# Side-chain substitutions in a nanobody against an Mrr domain protein

The target was a bacterial protein containing a type IV restriction endonuclease Mrr domain, and the binder was a 116-residue nanobody.

Target sequence: MSSATSNAFELVKLIQRKAPEYLDLLTASTEVEFLVAFDSLLARAVNHLEKNARNLSGLGEEGLTAVLVGVLSMPGLSVTQETNSNGHVDVTVEADHCNPPRIVLGEAKIYSGPAYHIKGMTQLIGRYTTGREGRGLLIVYVQNENISGLTKSLRTRLDTILPLQQSGPTCDCSLKWSFTSRHKHSCGDEVEAVHVMCNLYIG

Starting binder: QVQLQESGGGLVQAGGSLRLSCAASGNTYRIYVMGWYRQAPGKEREFVAGILRRITFYADSVKGRFTISRDNAKNTVYLQMNSLKPEDTAVYYCAALHVRTLEQYWGQGTQVTVSS

Folding the sequences together gives this model.
């Protein structure tokens, strides 16, 4: 004889085994907990795109981002995409069931050298209005071989020129090849850009 | 699994218009990126246009000339091709990319020929 409590425990254990990031996201009570859960979800989404790069061939910035939005979208997490009049692809992630709402800003680019990357950084940082936005993502689709070498070269460039009032060198993050940079903002605080490097090379 | 059937291809003069249709065996609105690819003789298959929910996107070579749209009641995606050029001559394929699994499904293709 099973009770409703016993069945509920087994269901929770199954969800926790199959989709632990989903439970973490829905139960996050602080911004830190939310960002940790979101980072895990993002890492899985990036890896999923990387494993299927051949099916993503030719989509361009808008198409690749539409797929990423589709992969990331789930109950409790609203992920939207807009292409502005200049052709830039804006992403907004919102966990609006939270109080206060959690917001992550994004810009998406196909990697095309450090100058184009810095233009993406400019666009992302320009989306920080009041400074209450939690985190900024520069989502970078790398279609060239040697993402590791490209990323090292890019970080050397950023660490040298310190663009957009960058505060010191770039820092490692938990996502492979990805890194962070911090920038002075008009709100008086620093804002963080996470450079999400997604390996879509097709050999 | 989704099955796709293209129609509407044919011969058209440069500067003319043509509308391709892609009928899907089921609802694609929420869970598939629907799109069009094309393959000219001796060339690799290339992306043309795609749609997911309300988001549309295009290859640079067709922006402003081609429009992708859908009729959800008919489970059909359309490609309106205007201002056609001889370089648009190709076999056009409908494709569906499942947003969760990232598996891709293809139609049989329909020939579009643009004469000068």
């Amino acid at each position: 004889m099973s009770s409703a409590t016993s069945n509920a425990f087994e269901l929770v254990k199954l969800i926790q085994r199959k989709a632990p990031e989903y439970l973490d996201l829905l139960t996050a009570s602080t911004e830190v907990e939310f960002l940790v859960a979101f980072d895990s979800l993002l890492a899985r989404a990036v890896n999923h795109l990387e494993k299927n790069a051949r099916n993503l061939s030719g989509l361009g910035e808008e198409g690749l981002t539409a797929v990423l939005v589709g992969v990331l979208s789930m109950p409790g997490l609203s992920v939207t995409q807009e292409t502005n009049s200049n052709g830039h692809v804006d992403v907004t992630v919102e966990a609006d069931h939270c109080n206060p709402p959690r917001i992550v800003l994004g810009e998406a680019k196909i990697y095309s050298g450090p100058a184009y990357h810095i233009k993406g950084m400019t666009q992302l940082i320009g989306r920080y209005t009041t400074g209450r936005e939690g985190r900024g993502l520069l989502i970078v689709y790398v279609q060239n071989e040697n993402i590791s070498g490209l990323t090292k070269s890019l970080r050397t460039r950023l660490d040298t020129i310190l663009p957009l009032q960058q505060s010191g060198p770039t820092c490692d993050c938990s996502l492979k090849w990805s890194f962070t940079s911090r920038h002075k903002h008009s709100c008086g605080d620093e804002v963080e850009a996470v450079h999400v490097m997604c390996n879509l090379y097709i050999g | 699994q989704v099955q796709l059937q293209e129609s509407g291809g044919g011969l058209v003069q440069a500067g003319g218009s043509l509308r391709l249709s892609c009928a899907a065996s089921g609802n694609t609105y929420r869970i598939y990126v629907m799109g069009w690819y094309r393959q000219a003789p001796g060339k690799e298959r290339e992306f043309v246009a795609g749609i997911l929910r309300r988001i549309t996107f295009y290859a640079d070579s067709v922006k402003g000339r081609f429009t992708i749209s859908r009729d959800n009641a008919k489970n059909t995606v359309y490609l309106q091709m205007n201002s056609l050029k001889p370089e648009d001559t190709a076999v056009y394929y409908c494709a569906a990319l499942h947003v969760r699994t990232l598996e891709q499904y293809w139609g049989q293709g329909t020939q579009v020929t643009v004469s000068s």

The site comprised a helical surface within target residues 48–71, the intervening Ser57–Leu59 loop and a strand bearing Gln81. Numbering runs sequentially along each chain and follows no antibody scheme.

All structures and outcomes were computed, with no experimental confirmation. Each variant was made from the reference, the best design so far, and compared with it.

## p.Ile31Thr and p.Ile55Phe

When edited by p.Ile31Thr and p.Ile55Phe, the binder was predicted to bind about as strongly. In CDR2, Ile55 had rested against target Gln81, whereas Phe55 found no lasting contact. The pose shifted and Thr31 in CDR1 met target Thr27, perhaps offsetting that loss. The starting design remained the reference.

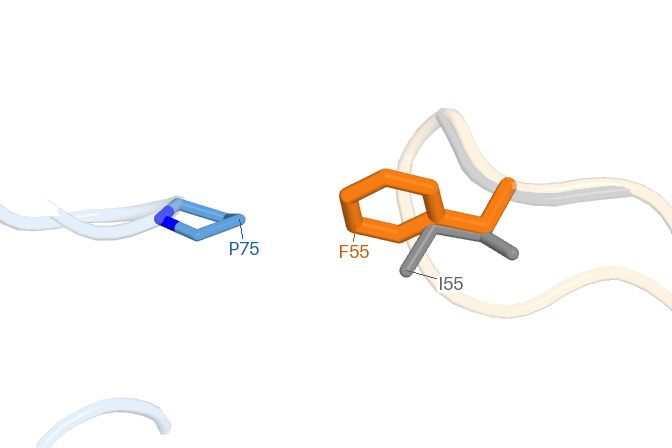
p.Ile55Phe near target Pro75, with the old binder overlaid on the new pose (old side chain gray, new orange, target blue). These views use one predicted model apiece and draw its polar contacts as dashes; the text counts only contacts that most of the models share.

## p.Phe57Met, p.Thr101Ile and p.Leu102Tyr

The variant with p.Phe57Met, p.Thr101Ile and p.Leu102Tyr was predicted to bind less strongly. Phe57 in CDR2 had covered target Glu62, Gly63 and Ala66. In CDR3, Leu102 had nestled against target His48, Leu49 and Asn52, while Thr101 only grazed the site. The variant could not be placed reliably; two well-packed side chains had changed together, so neither could be singled out.

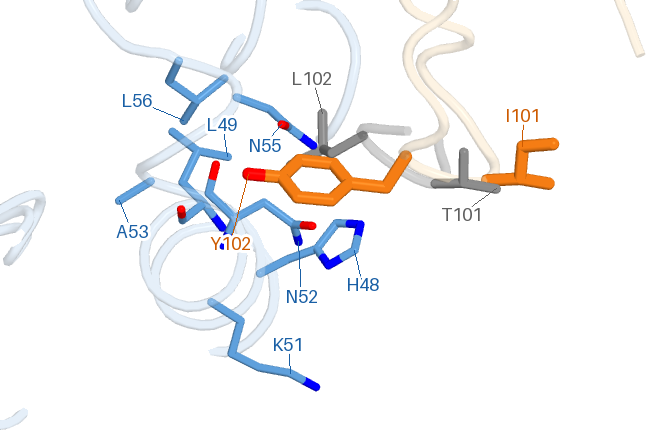
p.Leu102Tyr and p.Thr101Ile overlaid on the earlier pose, near target His48, Leu49 and Asn52.

## p.Tyr58Phe, p.Leu97Val and p.Arg100Gly

Introduced together, p.Tyr58Phe, p.Leu97Val and p.Arg100Gly compromised the predicted affinity. Tyr58 in CDR2 had made no regular contact. In CDR3, Leu97 had brushed target Asn55, Leu56 and Val67, and Arg100 had formed a backbone hydrogen bond to target His48. Glycine retains a backbone but adds flexibility, which may have loosened the loop. The new pose was uncertain.

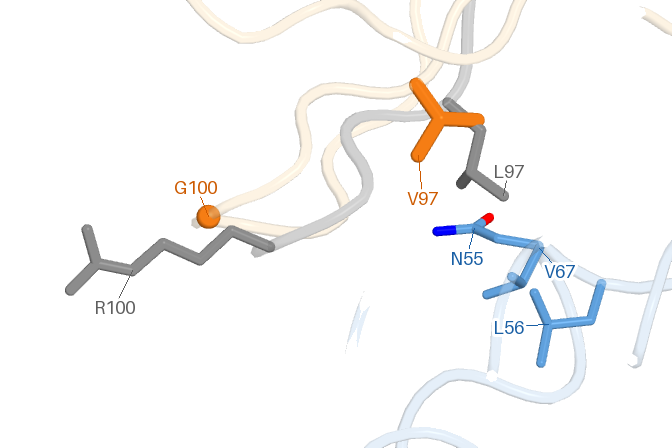
p.Leu97Val and p.Arg100Gly overlaid on the earlier pose, with target Asn55, Leu56 and Val67.

## p.Leu97Phe and p.Leu102Gly

Relative to the reference, p.Leu97Phe with p.Leu102Gly seemed to strongly disfavor complex formation in the model. Glycine removed the side chain that had lain against target His48, Leu49 and Asn52, while phenylalanine added bulk near target Val67. Either lost packing or crowding was plausible, but no dependable pose emerged.

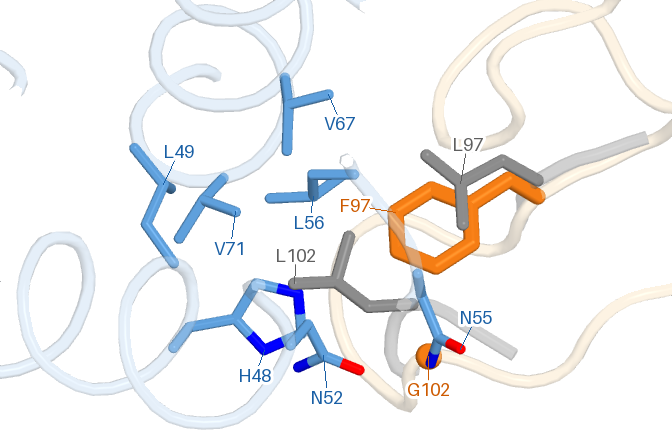
p.Leu102Gly and p.Leu97Phe, with target His48, Leu49, Asn52 and Val67.

## p.Val33Thr and p.Val99Pro

After p.Val33Thr and p.Val99Pro, the binder was expected to bind more loosely. Val33 in CDR1 had lightly touched target Val67, and Val99 in CDR3 had sat on target Gly70. A hydroxyl beside a nonpolar patch, or proline's restricted backbone, could have been responsible, although the placement was too doubtful to tell.

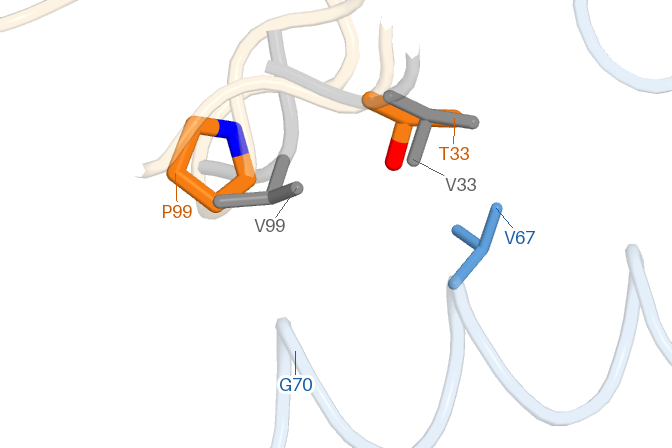
p.Val99Pro and p.Val33Thr beside target Val67 and Gly70.

## p.Phe57Tyr and p.His98Asn

The variant with p.Phe57Tyr and p.His98Asn performed worse than the reference in the prediction. Tyrosine added a hydroxyl to the ring covering target Glu62, Gly63 and Ala66, and burying such a group is costly without a hydrogen-bond partner. His98 in CDR3 had no persistent target contact. With the new pose unresolved, the cause stayed open.

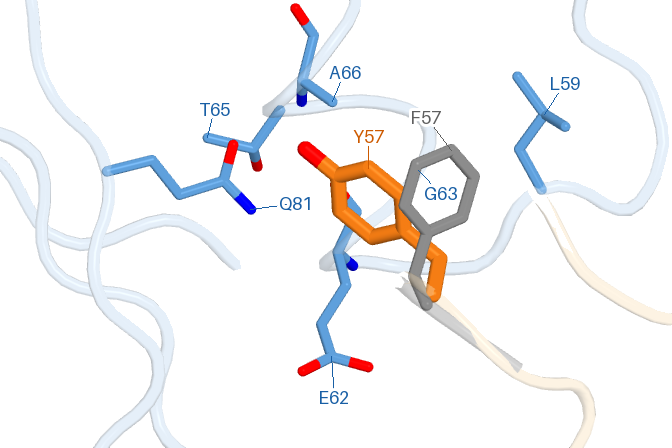
p.Phe57Tyr overlaid on the earlier pose, near target Glu62, Gly63 and Ala66.

## p.Ile31Thr and p.Ile55Tyr

With p.Ile31Thr and p.Ile55Tyr, the binder was predicted to bind about as strongly as the reference. Like phenylalanine, Tyr55 gave up isoleucine's contact with target Gln81, and the pose moved. Thr31 skimmed target Thr27, to which binder Arg100 gained a hydrogen bond. Contacts were apparently traded without net benefit, and the starting design stayed in place.

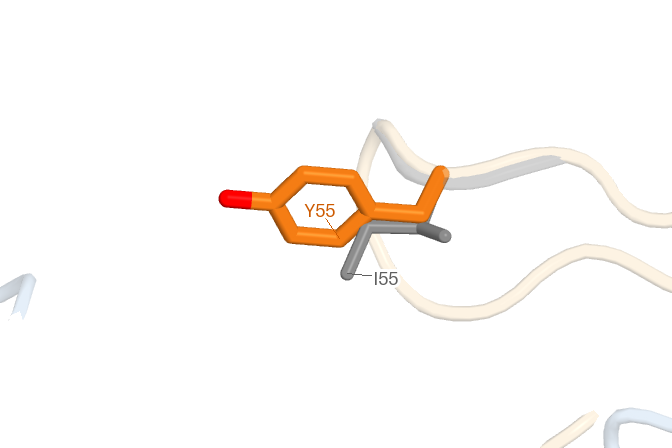
p.Ile55Tyr, with the old binder overlaid on the new pose and no target residue close enough to draw.

## p.Leu52Tyr and p.Val99Leu

The variant with p.Leu52Tyr and p.Val99Leu was predicted to bind far more strongly, and it became the reference. In CDR2, Leu52 had contacted target Ala66; Tyr52 reached target Gly70 as well. Leu99 kept valine's contact with Gly70 and added target Val67, against which binder Leu97 also settled as the pose shifted.

Alanine and glycine leave shallow patches on a helix, and the larger side chains plausibly covered these more fully. The gain belonged to the pair, since neither was tested alone.

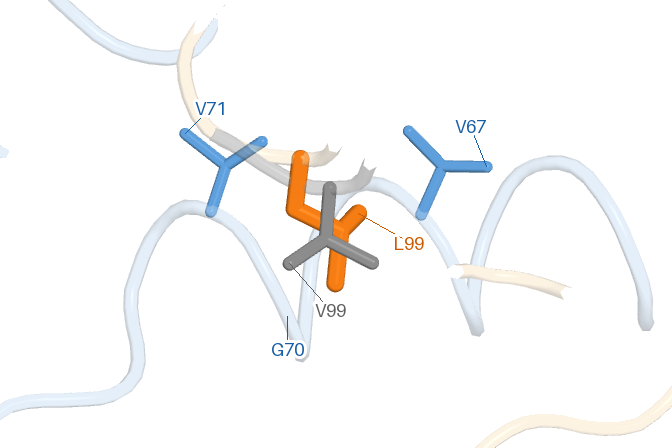
p.Val99Leu beside target Val67, Gly70 and Val71.

## p.Thr28Val and p.His98Asn

Introduced into the new reference, p.Thr28Val and p.His98Asn severely compromised the computed affinity. Neither position 28 in CDR1 nor position 98 in CDR3 engaged the target consistently, before or after. Contacts therefore did not explain the loss, though a change in loop shape was possible.

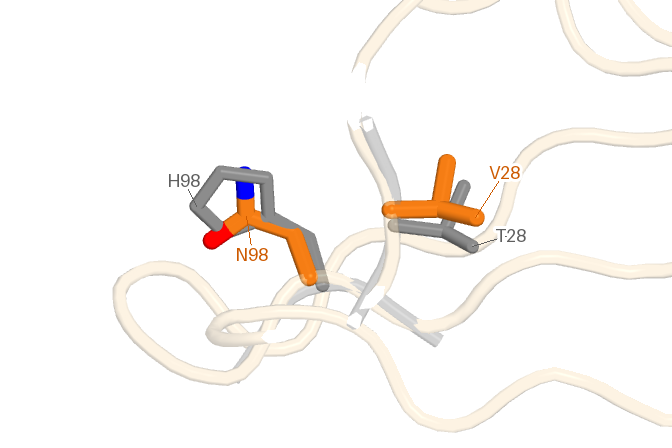
p.Thr28Val and p.His98Asn, with no target residue close enough to draw.

## p.Tyr52Ser and p.Arg100Lys

Relative to the reference, p.Tyr52Ser with p.Arg100Lys was predicted to strongly disfavor complex formation. Lys100 preserved the backbone hydrogen bond to target His48. Ser52, however, lost target Gly70 and only grazed Ala66, while binder Leu99 left target Val67.

Binder Tyr32, Tyr37 and Leu102 gained contacts with target Gly70, the Ser57 backbone and Val67, respectively, without rescuing the variant. Loss of the aromatic ring was the likelier cause.

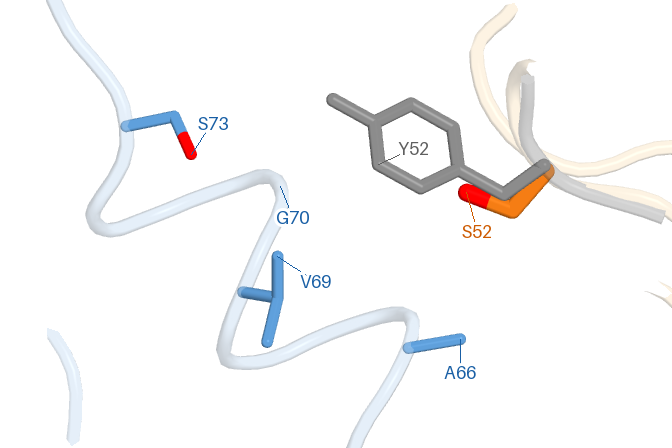
p.Tyr52Ser near target Ala66, Val69, Gly70 and Ser73.

## p.Tyr52Asp and p.Phe57Tyr

After p.Tyr52Asp and p.Phe57Tyr, the binder was expected to bind much more loosely. Both original rings had lain against target Ala66 and its neighbors. Aspartate brought a short, charged side chain to this largely nonpolar surface, probably a poor match, but there was no trustworthy pose to inspect.

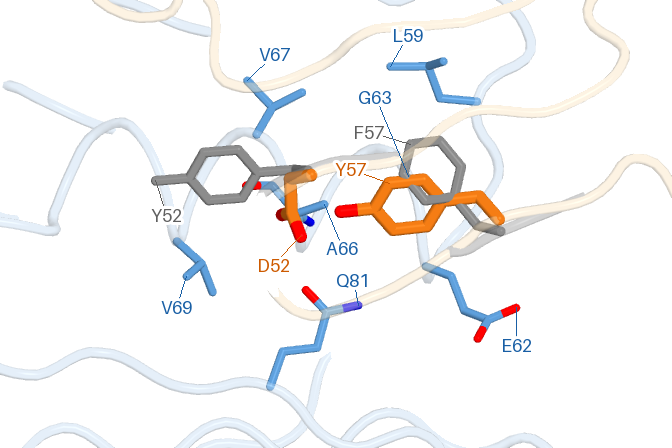
p.Phe57Tyr and p.Tyr52Asp overlaid on the earlier pose, near target Glu62, Gly63, Ala66 and Val69.

## p.Leu97Phe and p.Glu103Arg

The variant with p.Leu97Phe and p.Glu103Arg performed far worse than the reference in the prediction. Leu97 had fitted against target Val67, while Glu103 in CDR3 had made only glancing contact with target Asn55. The pose again became uncertain. A second large loss involving Phe97 suggested limited room there, although the charge reversal could have contributed.

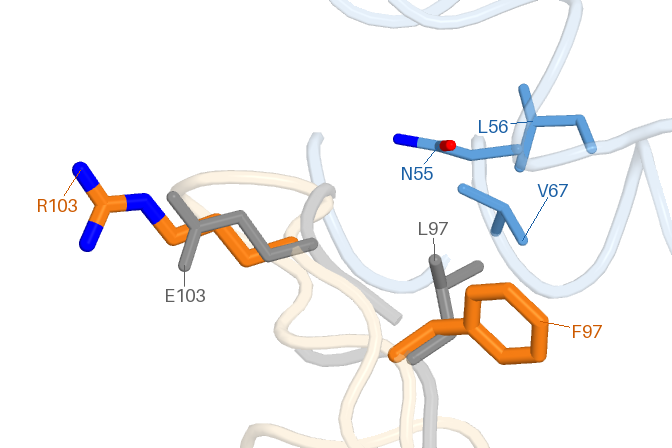
p.Leu97Phe and p.Glu103Arg, with target Asn55, Leu56 and Val67.

## p.Arg30Ser and p.Arg54Tyr

When edited by p.Arg30Ser and p.Arg54Tyr, the binder was predicted to bind more strongly, and both substitutions were carried forward. Neither arginine had held a stable target contact, nor did Ser30 in CDR1. Tyr54 in CDR2 formed a hydrogen bond to the backbone of target Gln81. Strands can expose backbone groups to a partner, and this bond offered the most direct explanation, though it was not isolated.

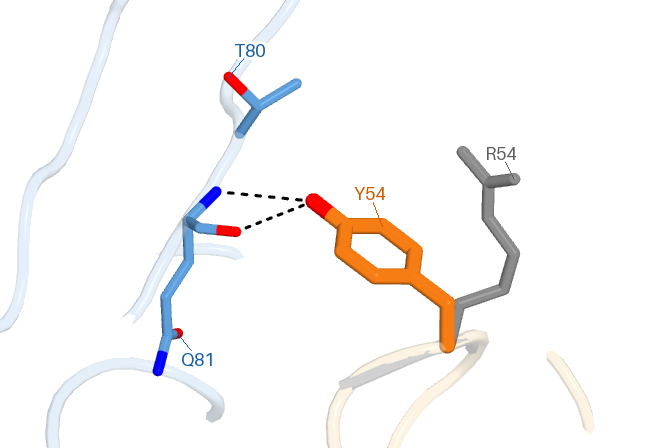
p.Arg54Tyr beside target Thr80 and Gln81.

## p.Tyr52Asn and p.Ile55His

The variant with p.Tyr52Asn and p.Ile55His was predicted to bind far less strongly. In the current reference, Tyr52 spanned target Ala66, Val69 and Gly70, and Ile55 touched target Ala66 and Gln81. Both replacements were more polar, and the model could not settle on a pose. Like serine and aspartate, asparagine was presumably too small and polar to replace the ring.

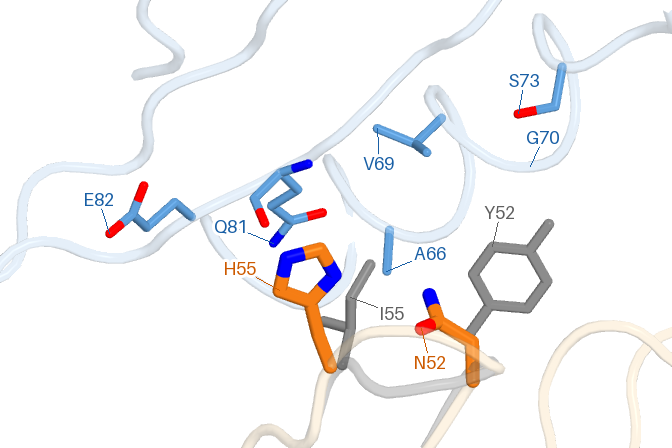
p.Tyr52Asn and p.Ile55His overlaid on the earlier pose, near target Ala66, Val69, Gly70 and Gln81.

## p.Thr28Val, p.Ile31Thr and p.Gln104Leu

Introduced together, p.Thr28Val, p.Ile31Thr and p.Gln104Leu improved the predicted affinity, and all three joined the reference. The two CDR1 positions had no sustained target contact in either design. In CDR3, Gln104 had only brushed target Asn55, whereas Leu104 packed against it, a plausible source of the gain. That Val28 was tolerated here cast suspicion on p.His98Asn for their earlier joint loss.

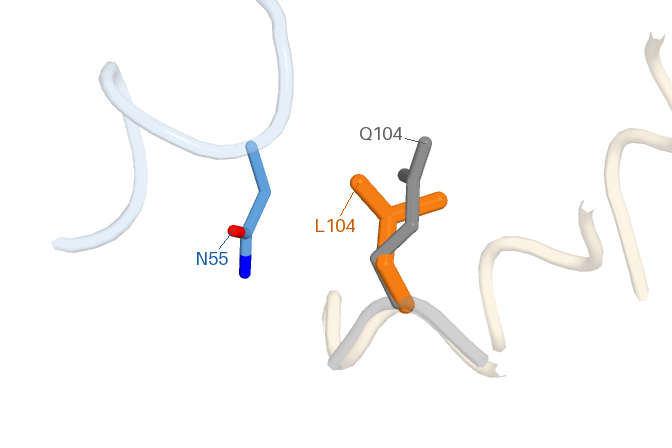
p.Gln104Leu beside target Asn55.

## p.Thr101Ser and p.Leu102Ile

Relative to the reference, p.Thr101Ser with p.Leu102Ile seemed to disfavor complex formation in the model. Ser101 grazed target His48 and Asn52 as threonine had. Ile102 kept leucine's packing and its backbone hydrogen bond to target Asn55, and added target Leu56. Contacts did not account for the decline, a reminder that touching more residues need not mean fitting better.

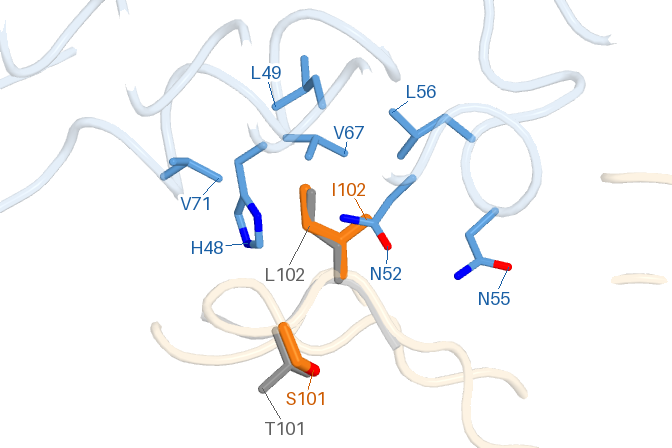
p.Leu102Ile and p.Thr101Ser, with target His48, Leu49, Asn52, Asn55 and Leu56.

## p.Tyr54Glu and p.Phe57Tyr

After p.Tyr54Glu and p.Phe57Tyr, the binder was expected to bind much more loosely. Glu54 lost the hydrogen bond to the target's Gln81 backbone. Tyr57 still covered target Glu62, Gly63 and Ala66, but binder framework residue Phe47 lost target Gly58. The missing bond may have mattered, although every variant containing Tyr57 had also fared badly.

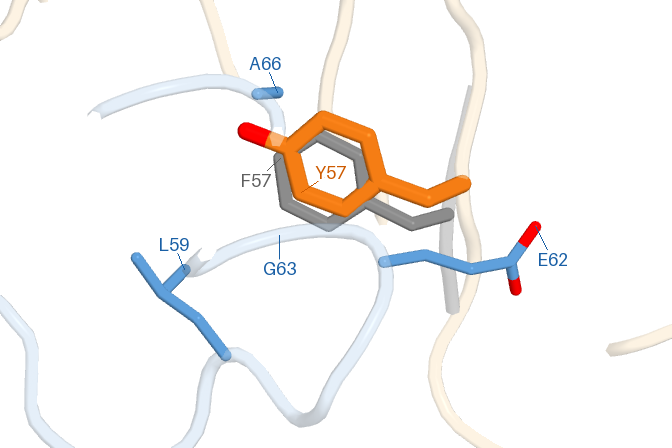
p.Phe57Tyr against target Leu59, Glu62, Gly63 and Ala66.

## What the target wanted from a binder

The best design combined p.Thr28Val, p.Arg30Ser, p.Ile31Thr, p.Leu52Tyr, p.Arg54Tyr, p.Val99Leu and p.Gln104Leu. It was predicted to bind far better than the start, with a confidently modelled interface.

Final binder: QVQLQESGGGLVQAGGSLRLSCAASGNVYSTYVMGWYRQAPGKEREFVAGIYRYITFYADSVKGRFTISRDNAKNTVYLQMNSLKPEDTAVYYCAALHLRTLELYWGQGTQVTVSS

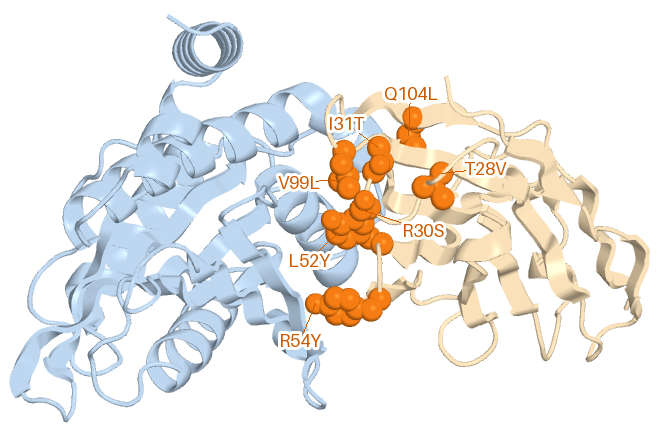
The final complex, with the target pale blue, the binder pale orange and side chains that differ from the start as orange spheres.

The predictions favored broad, largely nonpolar coverage of the target helix from Glu62 to Gly70. The binder supplied aromatic rings at Tyr52 and Phe57, and aliphatic side chains at Val33, Leu97 and Leu99 around target Val67. On one flank, binder Leu102 packed against target His48, Leu49 and Asn52, and Leu104 against target Asn55, with backbone hydrogen bonds from binder positions 100 and 102. On the other, binder Tyr54 bonded to the target's Gln81 backbone and Ile55 lay against that residue. Binder Phe47 covered target Gly58 and Leu59.

The predictions disfavored variants with small polar residues at binder position 52, glutamate at 54, phenylalanine at 97, asparagine at 98, proline at 99, or any tested replacement of Phe57 or Leu102. Because substitutions always came in combination, each of these preferences remained an inference.